Shaping a nanobody against an antibiotic biosynthesis monooxygenase

Our target is an antibiotic biosynthesis monooxygenase from Proteiniphilum sp. X52, possibly just one domain of it.

Target sequence: MAEIEVHSEQLEAYLAAAKEIQQKSLAEEPGVLCLFATQMKEDNNSFRILEIYASQEAYQHHIQTAHFQKYKQGTLHMVKSLKLQDLTPLDRETMKSIFKRMK

Starting nanobody: QVQLVESGGGLVQAGDSLRLSCAASGRTFGILAMAWFRQAPGKEREFVAAIDSFLGITYYADSVRGRFTISKDNAKNTVNLRMNSLKSEDTAIYYCAASKYVVFTDGVENIEFNYWGQGTQVTVSS

Modelled complex:
């Protein structure tokens, strides 16, 4: 999960960049299973992004793609703080059913 | 949770080159930056060089710019410091550091480093 805070004057530009990277990653990388971005209701400049990759190799590939590099370079000045948290899925079998229904 | 192990320190003469390596192990996911610091006897620990995890952007202290090169092996979670044209004032214990949280502030390299190695001695004789 990514925890991101952006500068308030960069909010609109960041939303546009985040939408582009999300769409391109899901379209081009079968190893990117989920990019579920949310904005905090009490702070419009703060985001929580749940990221699910097929493997560690899929994650490493994702961060090396041209579209990820462009996103990171282009948003560097917009980001106020960043933290990445490694999470364990609690019920992988139920998760398969959730994604099946979302198709 | 992250272990950092430095290697490559030693005794060299002024003008020589030396290469330090730092290997990260354990829960290495979420490392956003790796860095080298140094501490000379009777002095405060000082920043030497850093590299970010995503773009490979490098940062150097003015005292080492042009002489030292930081690089990262992405496949092995290893960071290297190549030190050229060593001077007696480079004598110090060199520490590897890693960060999982970055706050960007104007005009200051304030990265909070949460993980530290044990250090490796570099001694430069005149």
């Amino acid at each position: 999960m990514a925890e991101i805070e952006v500068h308030s004057e960069q909010l609109e530009a960041y939303l546009a960049a985040a939408k582009e990277i999300q769409q391109k990653s899901l379209a081009e990388e079968p190893g990117v299973l989920c990019l579920f971005a949310t904005q905090m209701k009490e702070d419009n400049n703060s985001f929580r992004i749940l990221e699910i990759y097929a493997s560690q190799e899929a994650y490493q590939h994702h961060i090396q793609t041209a579209h990820f590099q462009k996103y990171k370079q282009g948003t560097l000045h917009m980001v106020k703080s960043l933290k990445l948290q490694d999470l364990t899925p609690l019920d992988r079998e139920t998760m398969k059913s959730i994604f099946k229904r979302m198709k | 949770q992250v272990q950092l192990v430095e290697s490559g320190g030693g005794l060299v003469q002024a003008g020589d080159s030396l290469r330090l390596s730092c290997a990260a192990s354990g829960r290495t996911f979420g490392i956003l930056a790796m860095a080298w610091f140094r501490q000379a006897p009777g002095k405060e620990r000082e920043f030497v060089a850093a590299i970010d995890s995503f773009l490979g952007i490098t940062y150097y202290a003015d005292s080492v710019r042009g002489r030292f090169t930081i690089s990262k092996d992405n496949a092995k979670n290893t960071v290297n410091l190549r030190m050229n044209s060593l001077k007696s004032e480079d004598t110090a214990i060199y520490y590897c550091a890693a960060s999982k949280y970055v706050v960007f502030t104007d005009g200051v390299e304030n990265i909070e480093f949460n993980y530290w190695g044990q250090g490796t001695q570099v001694t430069v004789s005149s």

Residues are numbered sequentially along each chain, without an antibody numbering scheme. All structures and effects on binding are computed, and none has been tested by experiment.

The nanobody starts with all three binding loops on the target. In CDR1, F29 and L32 meet the target around Y59 and L84. In CDR2, F54 and L55 rest against a helical surface that includes target F68 and K72. CDR3 follows a target strand, hydrogen bonding to the backbone of its K80 and L82. Each candidate is made from the best design so far, and its substitutions are kept only if it is predicted to bind better.

1. Binder F54 touches target I63, F68, K72 and L84, with a backbone hydrogen bond to Q69, while binder I57 grazes target L76. Are F54L and I57G together likely to strengthen binding? Prediction: no, they probably weaken it. The candidate has no reliable modeled placement. Losing a ring while adding a flexible glycine may loosen CDR2, though the two effects cannot be separated.

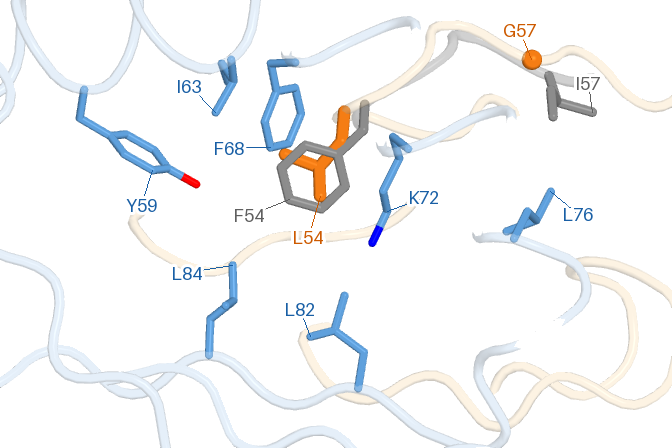
F54L and I57G near target I63, F68, K72 and L76, with old side chains gray, new ones orange and target residues blue. Throughout, dashed lines are the polar contacts of just the one model drawn; the text goes by what most predictions agree on, which may be fewer bonds.

2. Now pair F54L, at that same helical patch, with F104Y, where the binder's ring lies against target V79 and K80. Would this candidate outcompete the best design so far? Prediction: plausibly not; they look evenly matched. L54 gives up target I63 and L84, while Y104 adds L76, and both keep their backbone bonds. A gain may offset a loss, and neither substitution is kept.

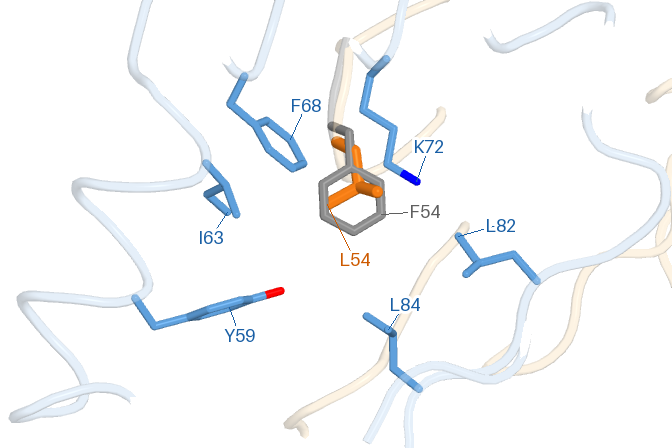
F54L beside target I63, F68, K72 and L84.

3. In CDR3, Y101 leans on target K83 and V102 shares a backbone hydrogen bond with target L82. We need a binder at least as good as the best design so far. Does Y101F with V102I clear that bar? Prediction: no, it falls short. Its position on the target is uncertain, so contacts cannot explain the result. Removing a hydroxyl beside lysine or adding bulk along the strand could each cost something.

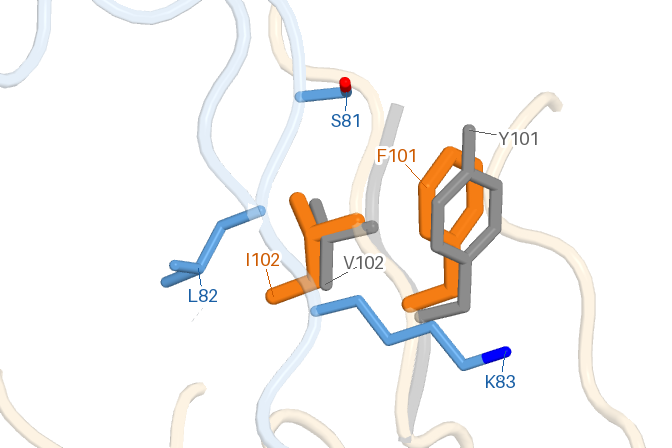
Y101F and V102I beside target S81, L82 and K83.

4. Next to F54 and its helical patch, binder L55 contacts target Q69, K72 and Q73. Is F54L with L55A an upgrade for binding? Prediction: no, it's a downgrade. No dependable arrangement of the complex emerges. Shrinking two neighbors probably leaves too little nonpolar surface against the helix.

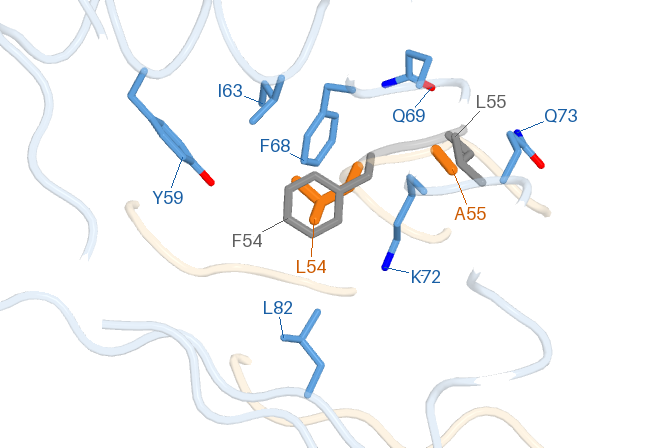
F54L and L55A facing target F68, Q69, K72 and Q73.

5. Binder F29 touches target Y59, L84, Q85 and D86, and F104 sits by target V79 and K80. Is F29L with F104Y likely to strengthen binding? Prediction: yes, likely, and both are carried forward. L29 retains only target Y59 and D86, and Y104 keeps the old ring's contacts. However, binder T28 gains a hydrogen bond to target Q56, and binder K100 a backbone bond to target L84. The smaller leucine may let the loops settle closer, although neither substitution is tested alone.

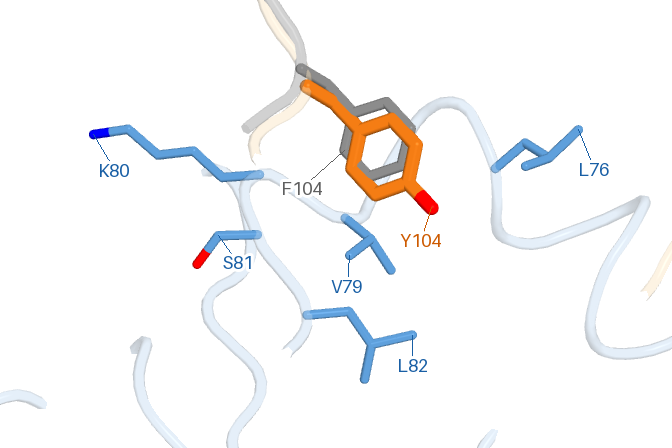
F104Y beside target L76, V79 and K80.

6. Binder L32 rests on target L82 and L84, and Y101 on K83, the lysine between them. Would a candidate with L32V and Y101V outcompete the best design so far? Prediction: no, plausibly it would lose. V32 reaches only target L84, while V101 still meets K83. Valine offers that lysine neither a broad ring nor a polar partner, which may matter.

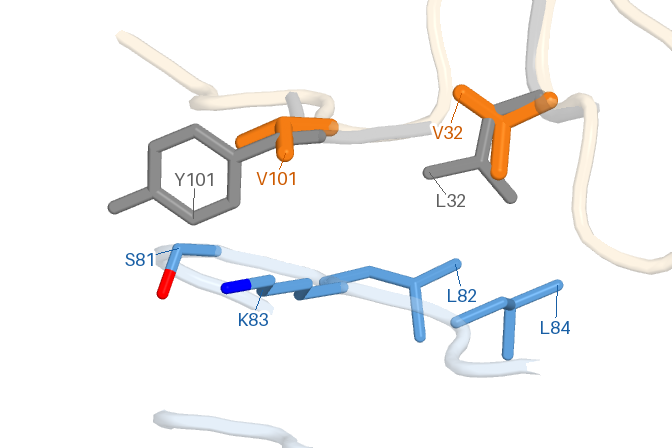
L32V and Y101V along target L82, K83 and L84.

7. Take the same two binder residues, facing target L82, K83 and L84, and try L32V with Y101E. Does this candidate at least equal the best design so far? Prediction: yes, and surpasses it, so both are kept. V32 again touches only target L84, and E101 lies against K83. The sole difference from the previous candidate is glutamate for valine at 101. Attraction to the positive lysine is a reasonable explanation, although no salt bridge is evident.

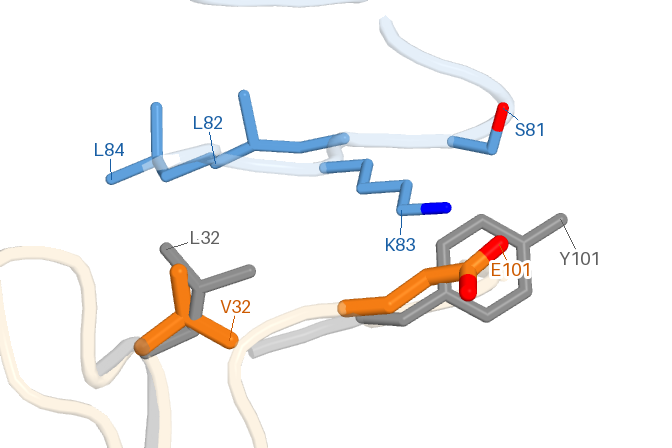
L32V and Y101E along target L82, K83 and L84.

8. Binder L55 now contacts target K72 and Q73, while K100 bonds to the backbone of target L84. Is L55A with K100R an upgrade? Prediction: no, it's a downgrade. A55 only brushes target Q69, K72 and Q73. R100 preserves the backbone bond, and binder V32 picks up target L82. The thinner contact with the helix seems the likelier cost.

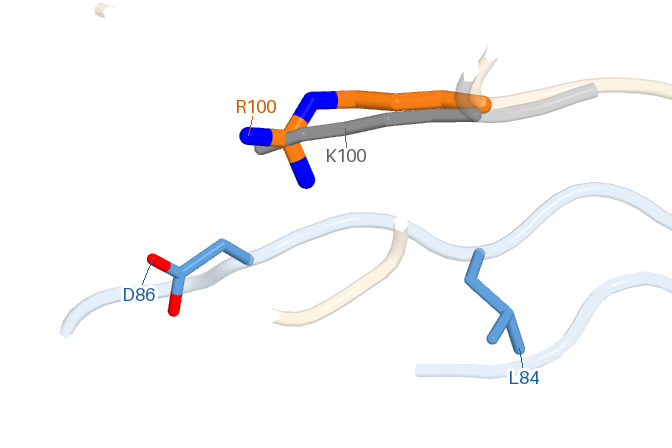
K100R near target L84 and D86.

9. Binder G30 just skims target L84, and F54 now nestles among target I63, F68, K72 and L82. Is G30K with F54V likely to strengthen binding? Prediction: no, it probably weakens it greatly. The nanobody finds no convincing placement. Valine may be too short for the nonpolar patch, and lysine may crowd a spot that suited glycine.

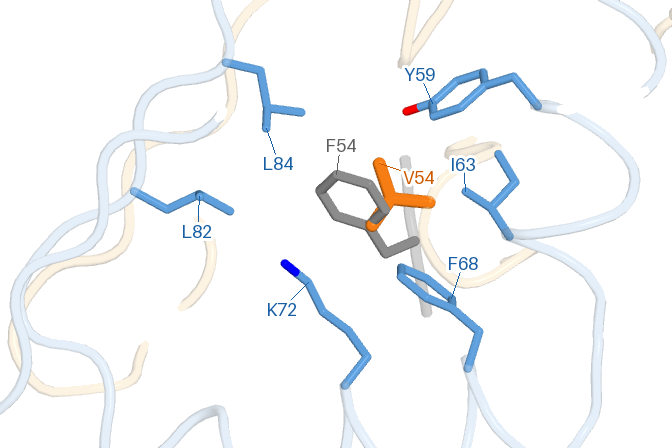
F54V among target I63, F68, K72 and L82.

10. In CDR1, L29 meets target Y59 and D86, and G30 lies at the edge of target L84. Would L29S with G30S outcompete the best design so far? Prediction: no, plausibly it would lose by a wide margin. The modeled complex is too uncertain to give contacts. A small polar serine is probably a poor replacement for leucine against the target's tyrosine ring, and losing glycine could also strain the loop.

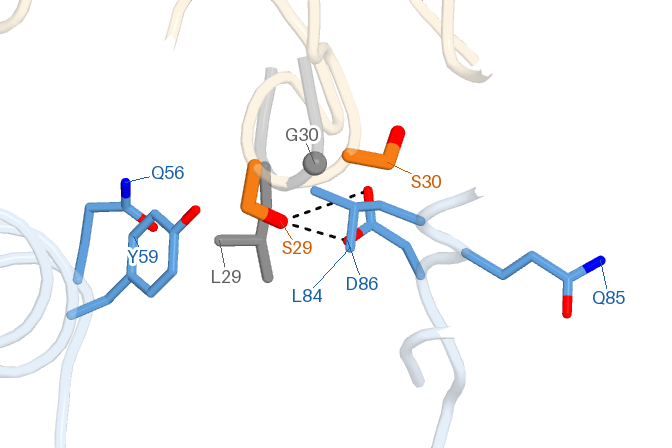
L29S and G30S near target Y59, L84 and D86.

11. Now combine L29S, at the contact with target Y59 and D86, with E101D, opposite target K83. Does this pair hold its own against the best design so far? Prediction: no, it falls far short. Again there is no trustworthy placement. Two large losses share L29S, which casts suspicion on serine, but aspartate's shorter reach could contribute despite its unchanged charge.

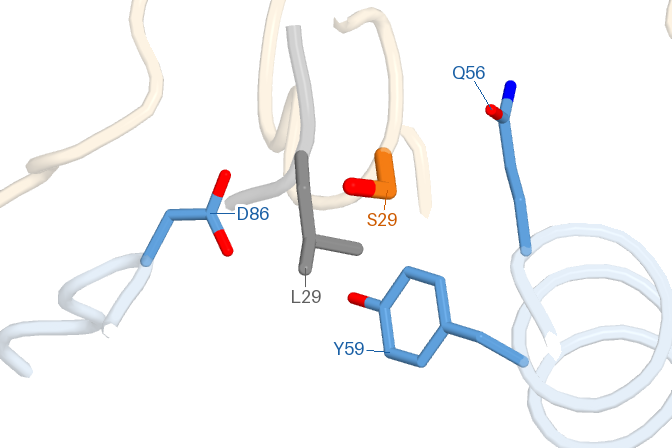
L29S beside target Q56, Y59 and D86.

12. At those same binder positions, facing target Y59, D86 and K83, is L29F with E101R an upgrade? Prediction: no, it's a downgrade. F29 adds target Q56, binder L55 gains target L76, and R101 stays against K83. More contacts need not mean a better design. Placing a positive charge beside lysine plausibly hurts, though the restored ring may share the blame.

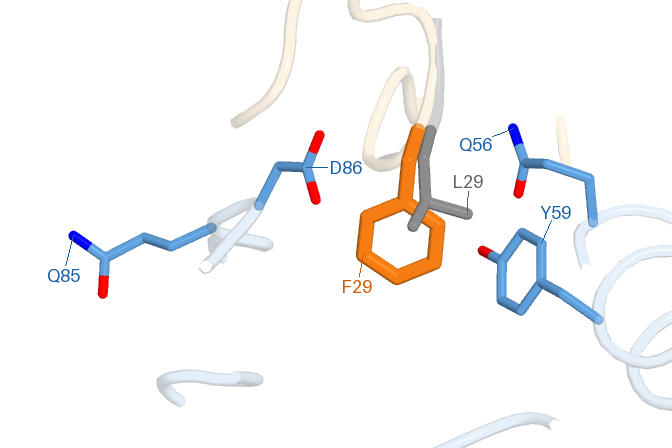
L29F beside target Q56, Y59 and D86.

13. Binder V32 touches target L84, and Y104 now spans target L76, V79 and K80. Is V32A with Y104F likely to strengthen binding? Prediction: no, probably neutral, so neither is kept. A32 still reaches L84, and F104 loses side-chain contact with K80 but holds the backbone bond. Binder L29 trades target D86 for Q56, which also gains backbone bonds from binder G26 and T28. The tyrosine hydroxyl appears dispensable here, unless these gains mask its loss.

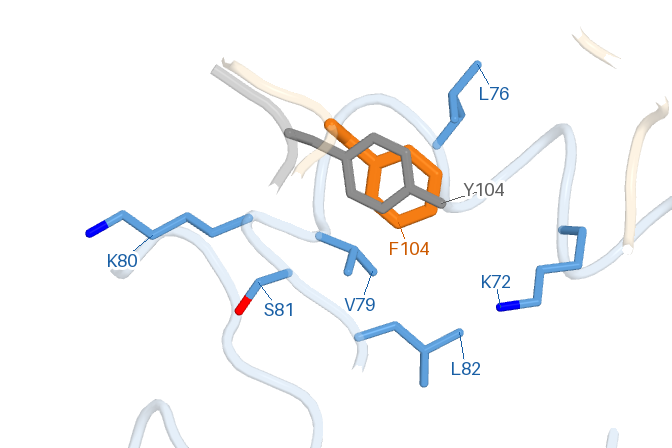
Y104F beside target L76, V79 and K80.

14. Binder L55 lies against target K72 and Q73, and E101 against target K83. Would L55F with E101K outcompete the best design so far? Prediction: no, plausibly it would lose badly. No credible bound arrangement appears. Repulsion from K83 would fit the earlier result with arginine, but the larger ring at 55 may also be hard to accommodate.

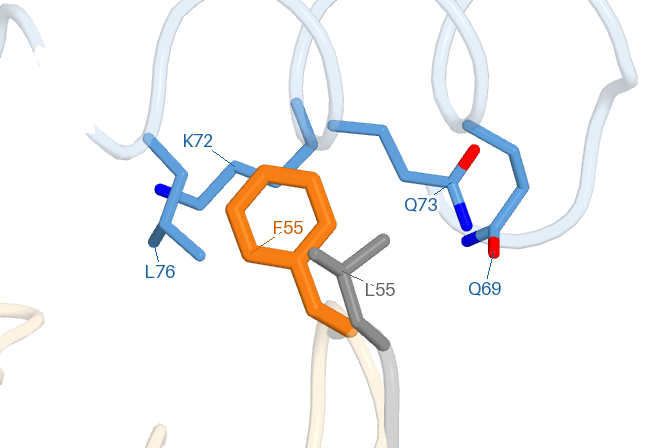
L55F near target Q69, K72 and Q73, with the variant laid onto the earlier design's pose.

15. Return to binder L29, on target Y59 and D86, and G30, in faint contact with target L84. Is L29F with G30N at least as good as the best design so far? Prediction: no, it falls short. F29 now meets target Y53 and Y59, while N30 contacts L84 and D86. These contacts do not explain the decline, though both candidates that restore phenylalanine fare worse.

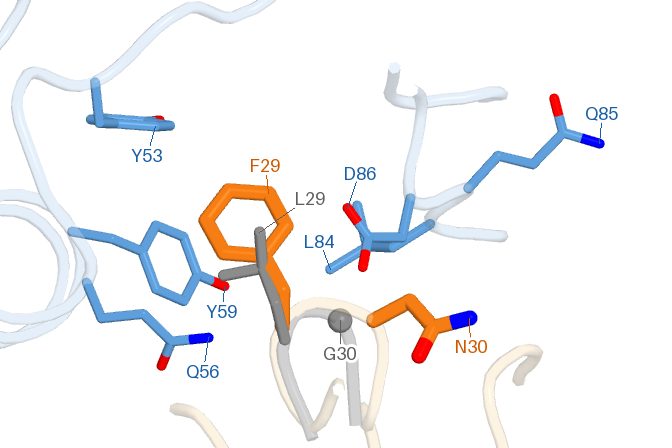
L29F and G30N near target Y53, Y59, L84 and D86.

16. Binder A33, in CDR1, has no lasting contact with the target, while K100 bonds to the backbone of target L84. Is A33I with K100R an upgrade? Prediction: yes, it's an upgrade, and both are carried forward. I33 also makes no lasting contact, and R100 keeps the bond. Further along CDR3, V103 gains target S81 and T105 gains target K80. Isoleucine may brace the loop from within, or arginine may bring a benefit that L55A hid in candidate 8.

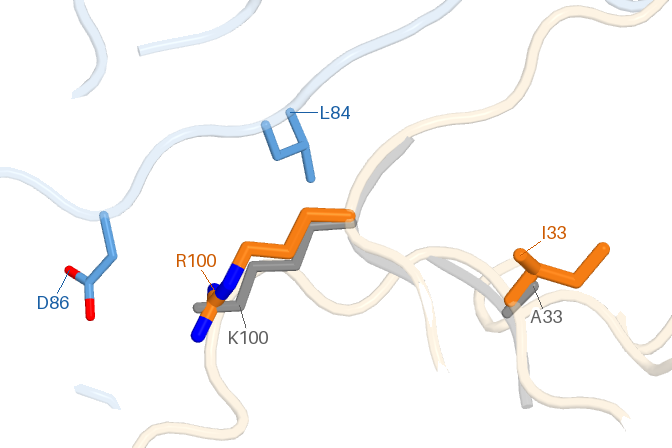
K100R and A33I, with target L84 and D86.

17. In CDR2, L55 contacts target K72 and Q73, and I57 now rests on target L76. Is L55A with I57T likely to strengthen binding? Prediction: no, it probably weakens it. A55 makes only glancing contacts, T57 keeps L76, and binder F54 shifts from target L82 to L84. Every candidate with L55A loses ground, suggesting that alanine is too short to cover this helix.

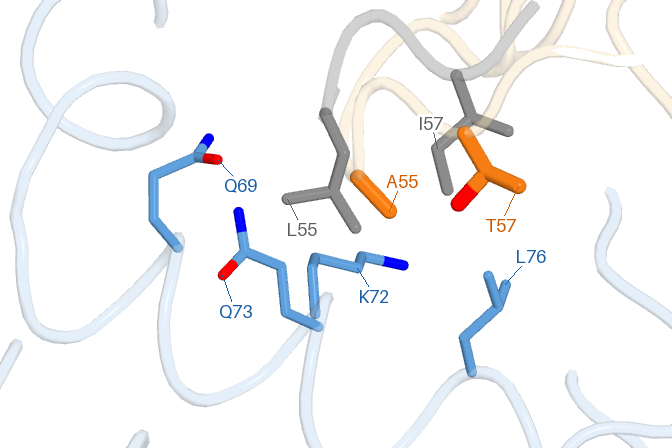
L55A and I57T facing target K72, Q73 and L76.

18. Binder F54 touches target I63, F68, K72 and L82, whereas F113, in CDR3, has no consistent target contact. Would F54L with F113Y outcompete the best design so far? Prediction: no, plausibly it would lose by a long way. L54 keeps target I63, K72 and the backbone bond to Q69, but loses F68 and L82. That loss may matter, yet F54L is tolerated in candidate 2, so an indirect effect of Y113 on its loop is also possible.

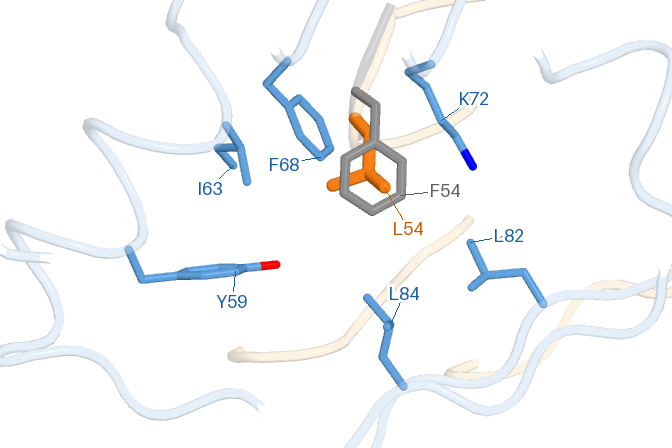
F54L among target I63, F68, K72 and L82.

The best design overall is candidate 16, carrying F29L, L32V, A33I, K100R, Y101E and F104Y. It is predicted to bind far better than the start, with moderate confidence in the modeled interface.

Final nanobody: QVQLVESGGGLVQAGDSLRLSCAASGRTLGIVIMAWFRQAPGKEREFVAAIDSFLGITYYADSVRGRFTISKDNAKNTVNLRMNSLKSEDTAIYYCAASREVVYTDGVENIEFNYWGQGTQVTVSS

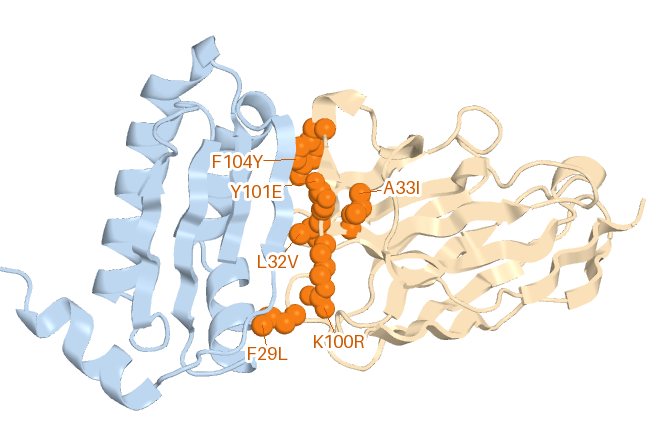
The whole final complex, with the target pale blue, the binder pale orange and side chains that differ from the start as orange spheres.

What does this target want from a binder? The predictions favor a CDR3 that runs along its exposed strand, with backbone hydrogen bonds from binder 100, 102 and 104 to target L84, L82 and K80. They favor glutamate at 101 opposite target K83, and either tyrosine or phenylalanine at 104 by target V79. On the helical side, they favor sizable nonpolar residues: F54 among target I63, F68, K72 and L82, L55 against K72 and Q73, and I57 on L76. In CDR1, the preferred combination has leucine at 29 on target Y59, glycine at 30, a small nonpolar residue at 32 by target L84, and I33 alongside CDR3's R100. Binder R27 also forms a salt bridge with target D86 in the final model.

Because substitutions come in pairs, most individual preferences remain inferences. With that caution, the predictions argue against serine at 29, replacing G30, positive charge at 101, and shrinking the CDR2 side chains that cover the helical surface.